# A nanobody against an Ideonella PilZ domain protein

The target is a PilZ domain-containing protein from an unclassified Ideonella, and the binder is a nanobody, numbered sequentially rather than by an antibody scheme. All structures and effects on binding come from computational prediction, not measurement.

Target sequence: MNVDPVSATHRLPVTRELRAEPRRALSTQATVFIVDGPTVDADTTNISAHGVDLCSCVELPPATRCELAFNLPIDGEPRSVHVQACVVRSEARGGAFSAGLVFFGMPDRTRELLELFVCST

Starting design: QVQLVESGGGLVQAGGSLRLSCVVSGSTISDNLLGWYRQAPGKQRELVAAILPSGYTIYVDSVKGRFTISKDNAKKTVYLQMNSLKPEDTADYFCNLINLDPPGGNVWGQGTQVTVSS

Predicted starting complex, target first:
């Protein structure tokens, strides 16, 4: 499909500007450590360098502050990610809840790891 | 005490533009998560756009390319530029401020009505 050898090794800045920040499918278990609250198990559905969508049996209302823990599969190895996040949207879907979260306050190394995952094929 | 006051709503024809403003008093805004939400009659309040302390912006799909969130830290003001308005954009629009560090407030404005006629 897009097996241009040069394109496969380079990111195309113009492509990023034409659409919202790239998001990649990610289906992995995530642990949600709610600030001053319970720990909630969730599953990721997709991720970008700036946020993640989660599916959970427990509602995560907007403005919920948390730390997230999950693994990124990079080059066949799971890489642990721990990042602060805040819920910005939530909706009920078929007996579960879908939530959109934004990351904040992360170290540059974590941002670079997320960018590597999101921009690779 | 932190207060948010929205302005700039009104009646506009489809295809038109509006600029919403949200003035924050009692706090700085540079280190806070700021957002615009909207609520149409009979519906739940939904995210429209958000801006992080870093300046990174987030939009729901229905407004991408038409709406732009921005802020002026010196004026303690958050903006929503709304272009190519559609009747489905009709709603009350609310400004939101969330303290990220230290954890604290989740503050809402009173809202400003936007009505888009066809």
């Amino acid at each position: 499909m897009n097996v241009d050898p040069v394109s496969a090794t380079h990111r195309l800045p113009v492509t990023r500007e034409l659409r919202a920040e790239p998001r990649r499918a990610l289906s992995t278990q995530a642990t949600v450590f709610i600030v001053d609250g319970p720990t909630v198990d969730a599953d990721t559905t997709n991720i970008s360098a700036h946020g993640v969508d989660l599916c959970s049996c427990v509602e995560l209302p907007p403005a919920t502050r948390c730390e997230l823990a999950f693994n990124l599969p990079i080059d066949g190895e799971p890489r642990s990610v721990h990042v602060q996040a805040c819920v910005v949207r939530s909706e009920a879907r078929g007996g579960a809840f879908s939530a959109g979260l934004v990351f904040f306050g992360m170290p540059d190394r974590t941002r670079e790891l997320l960018e590597l995952f999101v921009c690779s094929t | 005490q932190v207060q948010l006051v929205e302005s700039g709503g009104g009646l506009v024809q489809a295809g038109g533009s509006l600029r919403l403003s949200c003035v924050v008093s009692g706090s700085t805004i540079s280190d806070n998560l700021l957002g615009w939400y909207r609520q149409a009659p009979g519906k739940q309040r939904e995210l429209v756009a958000a801006i992080l302390p870093s300046g990174y912006t987030i939009y729901v799909d229905s407004v991408k390319g038409r709406f732009t969130i921005s802020k002026d830290n010196a004026k303690k003001t958050v903006y929503l530029q709304m272009n190519s308005l559609k009747p489905e954009d009709t709603a009350d629009y609310f400004c939101n401020l969330i303290n990220l560090d230290p954890p604290g407030g989740n503050v809402w404005g009173q809202g400003t009505q936007v009505t888009v006629s066809s």

The nanobody sits across the target's strands. Its CDR1 Leu33 rests on target Cys86, while framework Tyr37 and Leu47 meet target Val88. CDR2 covers target Val102, Glu21 and His50, and CDR3 runs past target Ala63, Arg65 and Phe104.

Each round edits the template, the best design so far. Edited residues are always the binder's, and the residues they touch are the target's.

## CDR3 along Arg65

Round 1 makes S54D+I98V+N99H+D101S. Ile98 packs on Ala63 and Cys86, Asn99 has a backbone hydrogen bond to Arg65, and Ser54 and Asp101 lack steady contacts. The complex is predicted to bind more tightly, and this variant becomes the template.

In a shifted pose, Val98 also reaches Arg65, His99 and Ser101 only graze it, and Asp54 brushes His50. Binder Tyr56 now hydrogen-bonds to Glu21. The smaller valine may let CDR3 settle closer, though no edit can be credited alone.

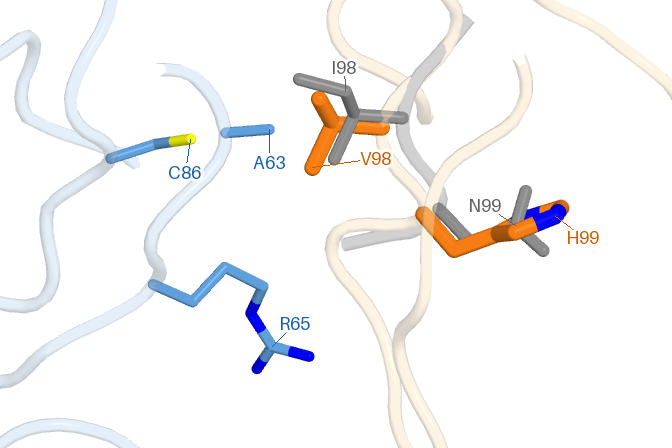
I98V and N99H beside target Ala63, Arg65 and Cys86, with old side chains gray, new ones orange and target residues blue. These views use one predicted model apiece and draw its polar contacts as dashes; the discussion ignores those that don't recur across predictions.

Round 2 tries I58W+L100W+P102E. Ile58 lies on Val102, Leu100 packs on Phe104 and bonds to Arg65 through its backbone, and Pro102 grazes Arg65. Once these edits are made, the modelled interaction is severely undermined. No reliable pose emerges, perhaps because tryptophans overfill sites suited to aliphatic side chains.

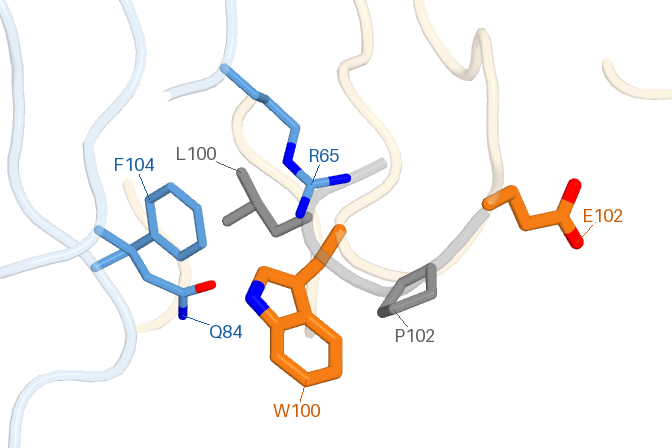
L100W and P102E, laid onto the template's pose, with target Arg65, Gln84 and Phe104.

## CDR2 against Glu21, His50 and Val102

Round 3 makes D54L+Y56S+H99D. Tyr56 packs on Glu21 and His50 besides its hydrogen bond, while Asp54 brushes His50 and His99 brushes Arg65. The predicted effect is much weaker binding. The binder cannot be placed with confidence; plausibly, serine is too short to replace the tyrosine's contacts.

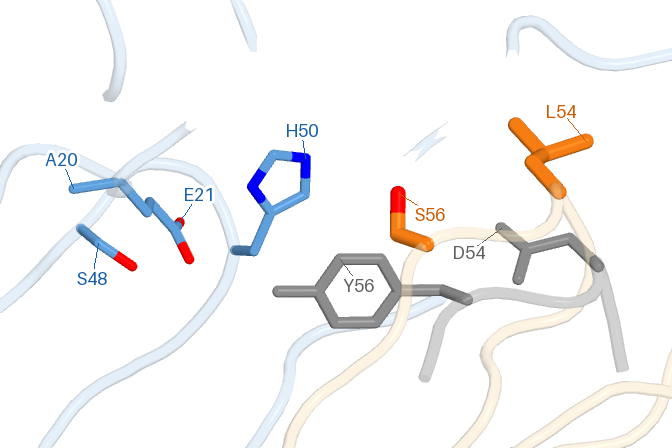
Y56S and D54L near target Glu21, Ser48 and His50.

Round 4 is L52R+Y56F+Y59V+N96P. Leu52 packs on Val102, Tyr56 meets Glu21 and His50, Asn96 skims Ala63, and Tyr59 has no steady partner. These edits are expected to render the binder far less potent at binding the target. The pose is uncertain. Phenylalanine lacks the hydrogen-bonding hydroxyl, but a charge against Val102 or a proline that distorts the backbone could matter as much.

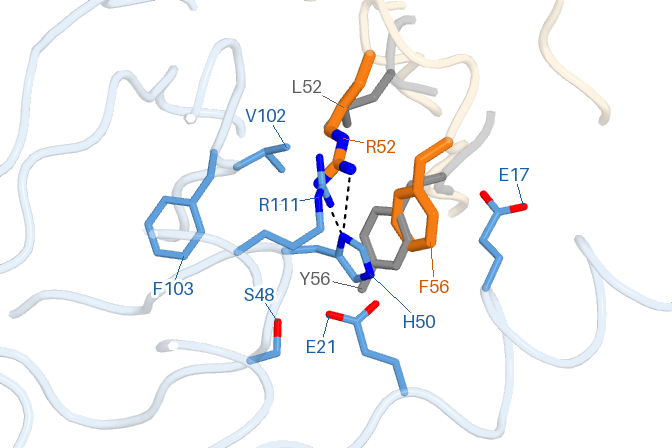
L52R and Y56F with target Glu21, His50 and Val102.

Round 5 brings L33N+L52V+Y56E+Y59L. Both leucines touch Val102, Leu33 also covers Cys86, Tyr56 holds Glu21 and His50, and Tyr59 is free of steady contacts. As a result, much predicted affinity is lost. No dependable pose remains. Asparagine makes a hydrophobic contact polar, and Glu56 may repel target Glu21.

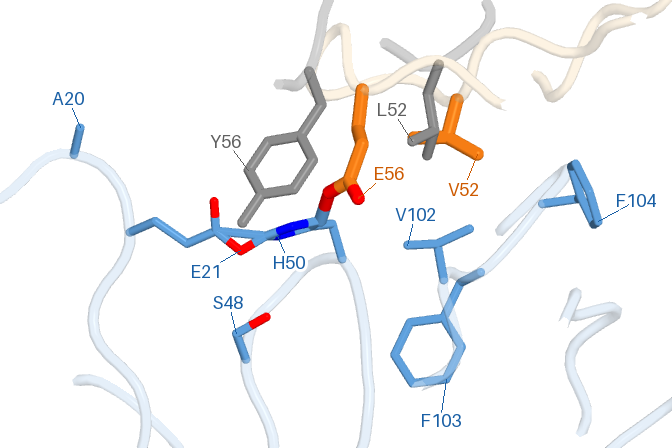
Y56E and L52V with target Glu21, His50 and Val102.

Round 6 changes the same positions, with the same contacts, through L33F+L52Y+Y56Q+Y59E. The complex is predicted to bind far less tightly than the template. Its arrangement is unresolved. Rings may crowd Cys86 and Val102, while glutamine offers hydrogen bonding without tyrosine's flat packing surface.

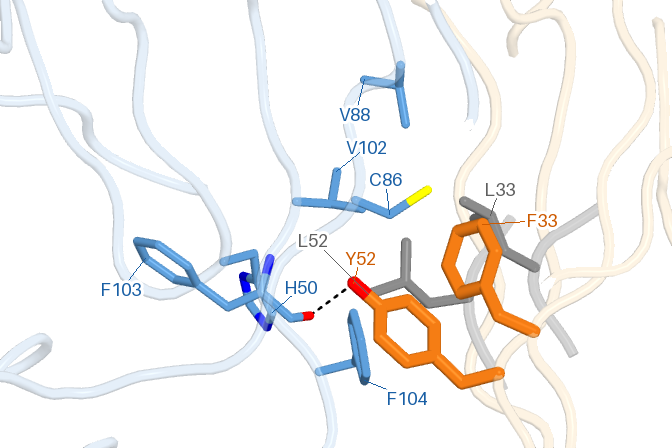
L52Y and L33F with target Cys86, Val88 and Val102.

Round 7 tests Y56D+P102Q+G104E, replacing the tyrosine on Glu21 and His50 and two CDR3 residues that skim Arg65. Once they are made, the computed interaction is greatly weakened.

The binder shifts, and Asp56 forms salt bridges with Arg11 and Arg16 and a hydrogen bond to the Val14 backbone. Gln102 bonds to Arg65 through backbone, and Glu104 grazes Asp36. However, binder Tyr37 loses its hydrogen bond to the Val88 backbone, and binder Leu52 leaves Val102. The new charge pairs apparently cannot repay those losses.

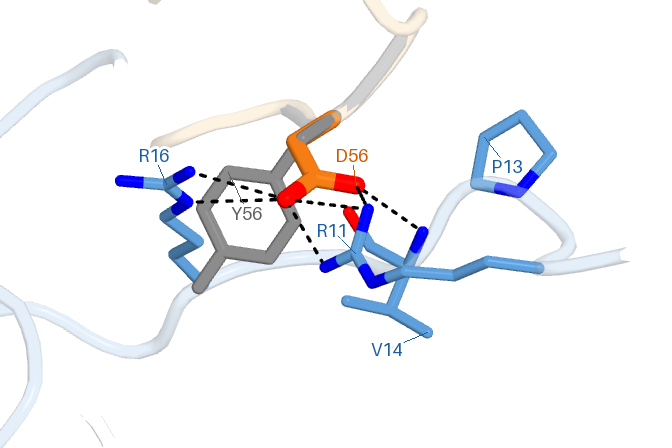
Y56D, with the old binder laid onto the new pose, near target Arg11, Val14 and Arg16.

## The Ala63 and Phe104 side, and the neighbouring loops

Round 8 makes Y59L+V98F+L100V+P103H. Val98 sits among Ala63, Arg65 and Cys86, Leu100 meets Arg65 and Phe104, Pro103 grazes Arg65, and Tyr59 has no steady contact. The expected effect is a steep drop in binding. With no trustworthy pose, one can only infer that Phe98 is too large or Val100 too short.

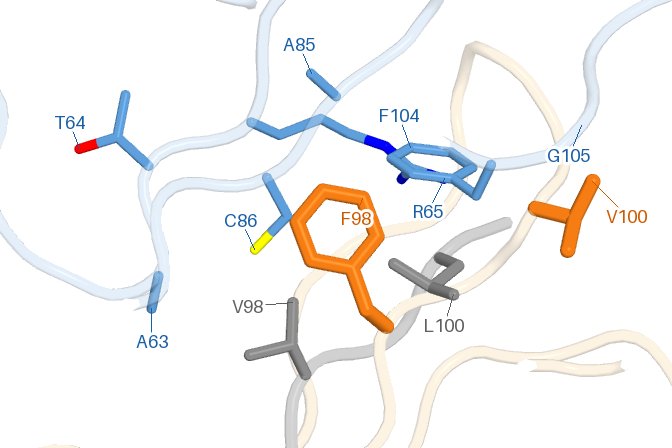
V98F and L100V with target Ala63, Arg65, Cys86 and Phe104.

Round 9 is Y56D+P102V+G104S+N106D. Tyr56 contacts Glu21 and His50, Pro102 and Gly104 skim Arg65, and Asn106 packs on Ala63. The set is predicted to leave the binder much less potent at binding. The salt bridges of round 7 do not reappear in any reliable pose. Losing the tyrosine may contribute, as may altering the loop's proline and glycine.

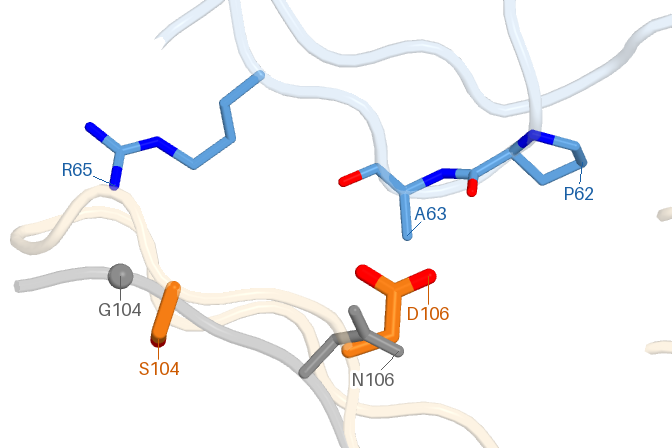
N106D and G104S, laid onto the template's pose, with target Pro62, Ala63 and Arg65.

Round 10 introduces L33W+Y56H+H99W, where Leu33 covers Cys86 and Val102, Tyr56 meets Glu21 and His50, and His99 brushes Arg65. Predicted affinity falls sharply as a result. The binder finds no clear seat. Histidine keeps a ring but has less reach than tyrosine, and the tryptophans may add crowding.

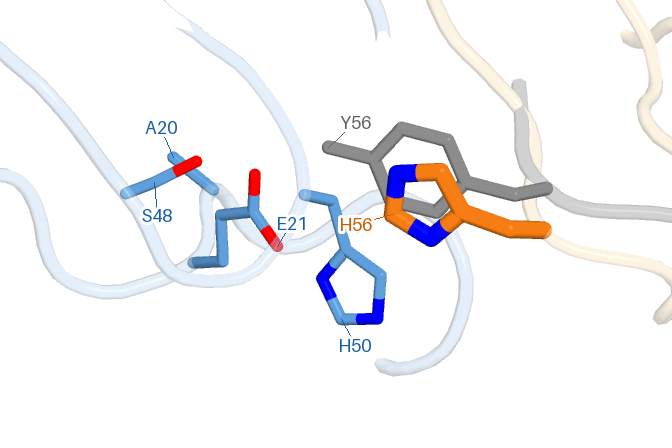
Y56H with target Glu21, Ser48 and His50.

Round 11 tries L52Y+Y56K+P102V+G104K. Leu52 rests on Val102, Tyr56 on Glu21 and His50, and Pro102 and Gly104 lightly on Arg65. The complex is expected to be far weaker than the template's. No credible pose appears. Lys56 could in principle pair with Glu21, but Tyr52 may be too bulky and Lys104 may repel Arg65.

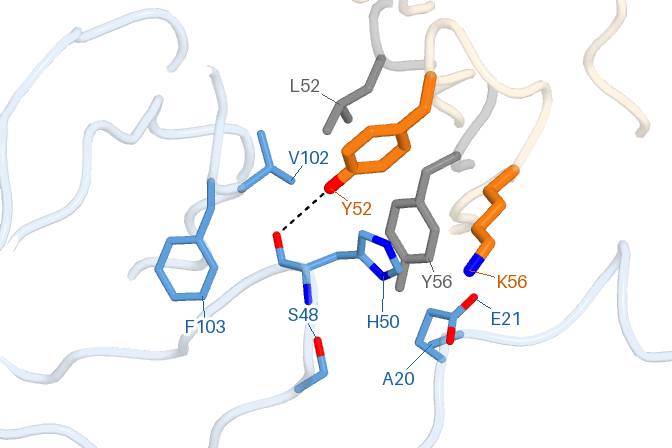
Y56K and L52Y with target Glu21, His50 and Val102.

Round 12 makes L52T+V98I+H99D. Leu52 packs on Val102, Val98 on Ala63, Arg65 and Cys86, and His99 grazes Arg65. With these edits, the predicted interaction is roughly preserved, and the template stays.

The pose shifts: Thr52 only skims Val102, Ile98 keeps Ala63 and Cys86, and Asp99 brushes Arg65 without a salt bridge. Binder Leu100 gains Cys86 and binder Pro103 a backbone hydrogen bond to Arg65, possibly offsetting the lost packing. H99D is therefore unlikely to explain round 3 by itself.

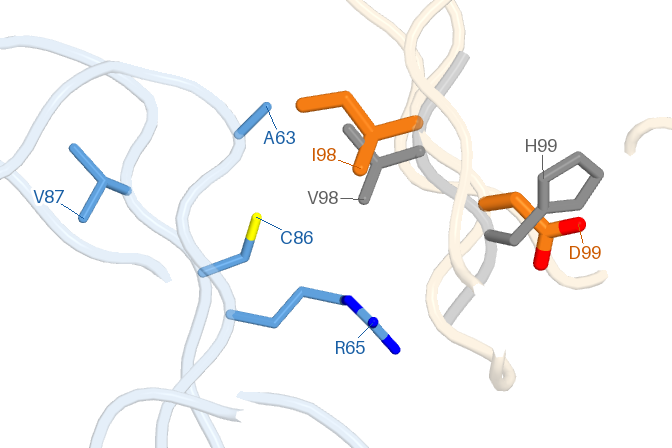
V98I and H99D with target Ala63, Arg65 and Cys86.

Round 13 tests L52D+Y59F+L100F. Leu52 lies on Val102, Leu100 meets Arg65 and Phe104, and Tyr59 lacks a steady partner. Modelled binding becomes much weaker. The pose is undetermined. Burying aspartate against valine should be costly, and Phe100 may fit poorly where leucine sits.

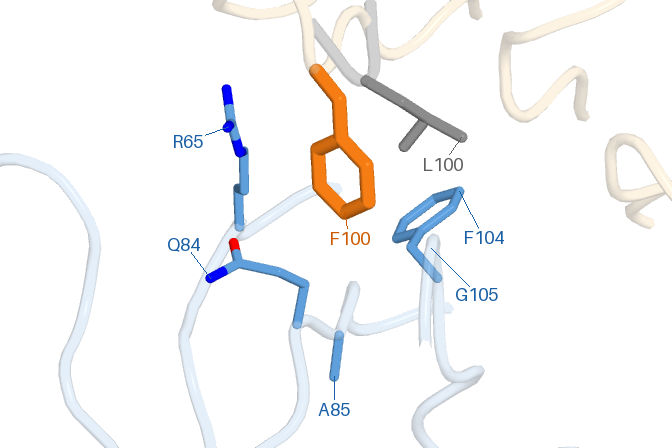
L100F with target Arg65, Gln84 and Phe104.

Round 14 is D54N+P103V+N106L. Asp54 brushes His50, Pro103 brushes Arg65, and Asn106 packs on Ala63. These edits are predicted to make the binder far less potent against the target. In a shifted pose, Asn54 and Val103 have no steady contacts, Leu106 keeps Ala63, and binder Ser101 gains a backbone hydrogen bond to Arg65. These modest changes do not explain so large a drop.

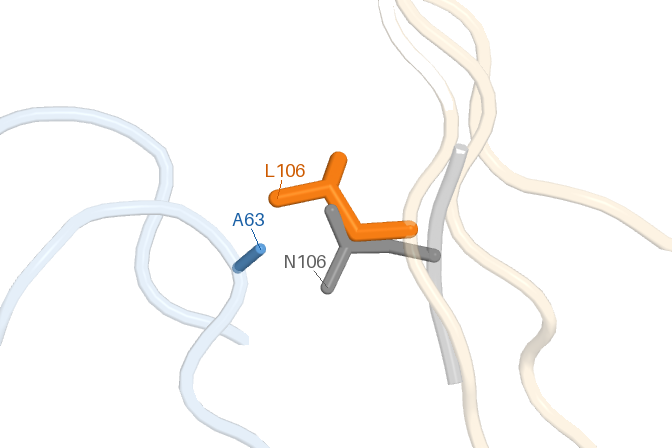
N106L beside target Ala63.

## The surface around Val102

Round 15 combines L52Y+I58M+S101Q+N106F. Leu52 and Ile58 share Val102, Ser101 grazes Arg65, and Asn106 rests on Ala63. The result is a large loss of computed affinity. No pose is convincing. Tyr52 recurs from rounds 6 and 11, which suggests limited room there, though it is never tested alone.

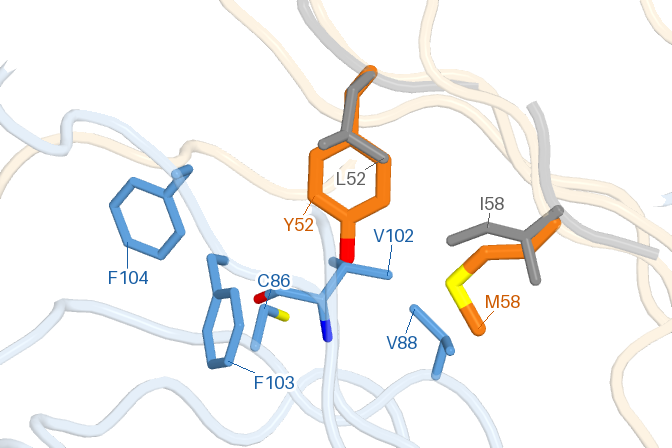
L52Y and I58M, laid onto the template's pose, with target Cys86, Val88 and Val102.

Round 16 makes L52I+I58Q+H99N+G104L. Leu52 and Ile58 pack on Val102, while His99 and Gly104 skim Arg65. The complex is predicted to bind less tightly than the template.

The pose moves. Ile52 keeps Val102, Asn99 grazes Arg65 and Leu104 packs on it, but Gln58 only brushes Val88, Arg89 and Val102. Binder Tyr56 also loses its hydrogen bond to Glu21. A looser CDR2 probably outweighs the added CDR3 contact.

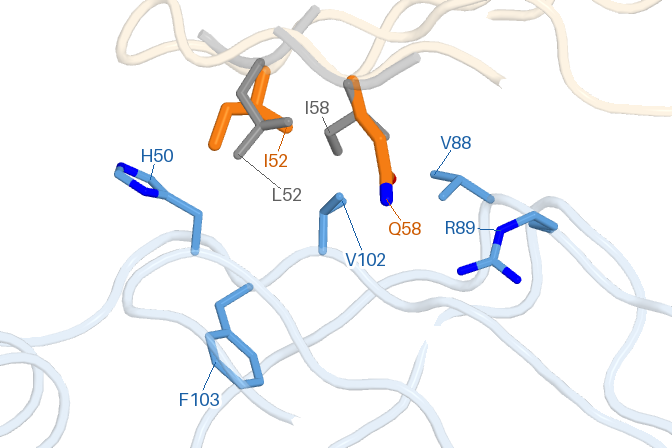
L52I and I58Q with target Val88, Arg89 and Val102.

Round 17 tries T57I+I58L+P102K. Thr57 has no steady contact, Ile58 packs on Val102, and Pro102 grazes Arg65. Once these edits are made, the modelled interaction is strengthened, and the variant becomes the template.

The pose shifts, Ile57 packs on Glu17 in a target helix, and Leu58 retains Val102. Lys102 has no steady partner, while binder Ser101 gains a backbone hydrogen bond to Arg65. The wider CDR2 footprint plausibly helps, but the edits are not separated.

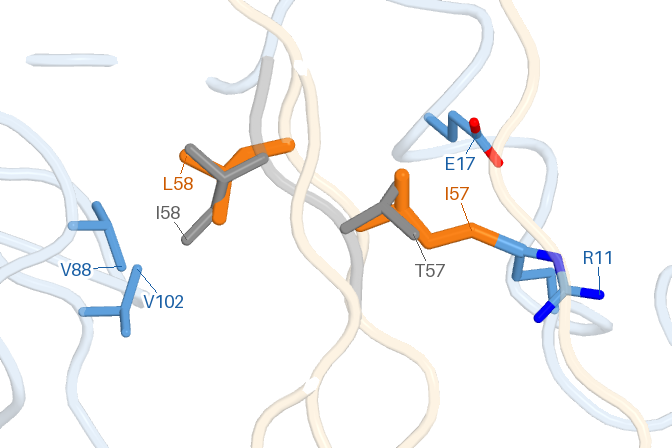
I58L and T57I with target Glu17, Val88 and Val102.

## What the target wants

The best design carries the edits of rounds 1 and 17. It is predicted to bind far better than the start, with a moderately confident interface.

Final design: QVQLVESGGGLVQAGGSLRLSCVVSGSTISDNLLGWYRQAPGKQRELVAAILPDGYILYVDSVKGRFTISKDNAKKTVYLQMNSLKPEDTADYFCNLVHLSKPGGNVWGQGTQVTVSS

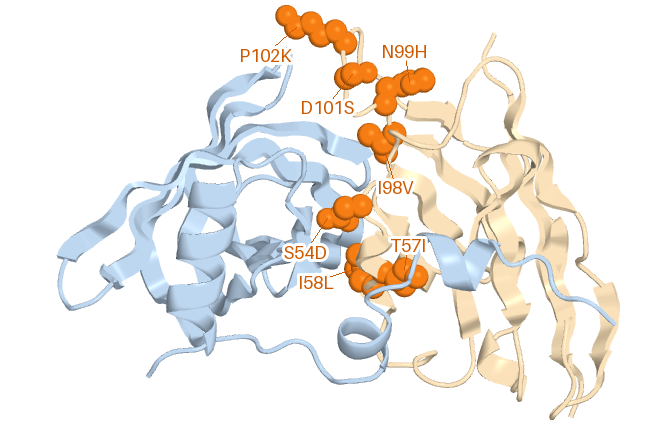
The whole final complex, target pale blue and binder pale orange, with side chains that differ from the start as orange spheres.

The predictions favor moderately sized aliphatic side chains on the target's strands: binder Leu33 on Cys86, Leu52 and Leu58 on Val102, and Val98 or Ile98 on Ala63 and Cys86. Binder Leu100 covers Phe104 in the adjoining loop, and framework Tyr37 and Leu47 hold Val88.

They also favor binder Tyr56 against Glu21 and His50, since every variant replacing it is predicted to bind far worse. Binder Ile57 and Tyr59 extend the contact to Glu17. Target Arg65 is held through backbone hydrogen bonds at binder positions 99 and 101, apparently without needing an acidic partner.

The predictions argue against aromatic rings at binder positions 33, 52, 58, 98 and 100, charges facing Val102, replacing binder Tyr59, Gly104 or Asn106, and salt bridges gained at the expense of the strand contacts. Because every edit comes in a group, these preferences remain inferences.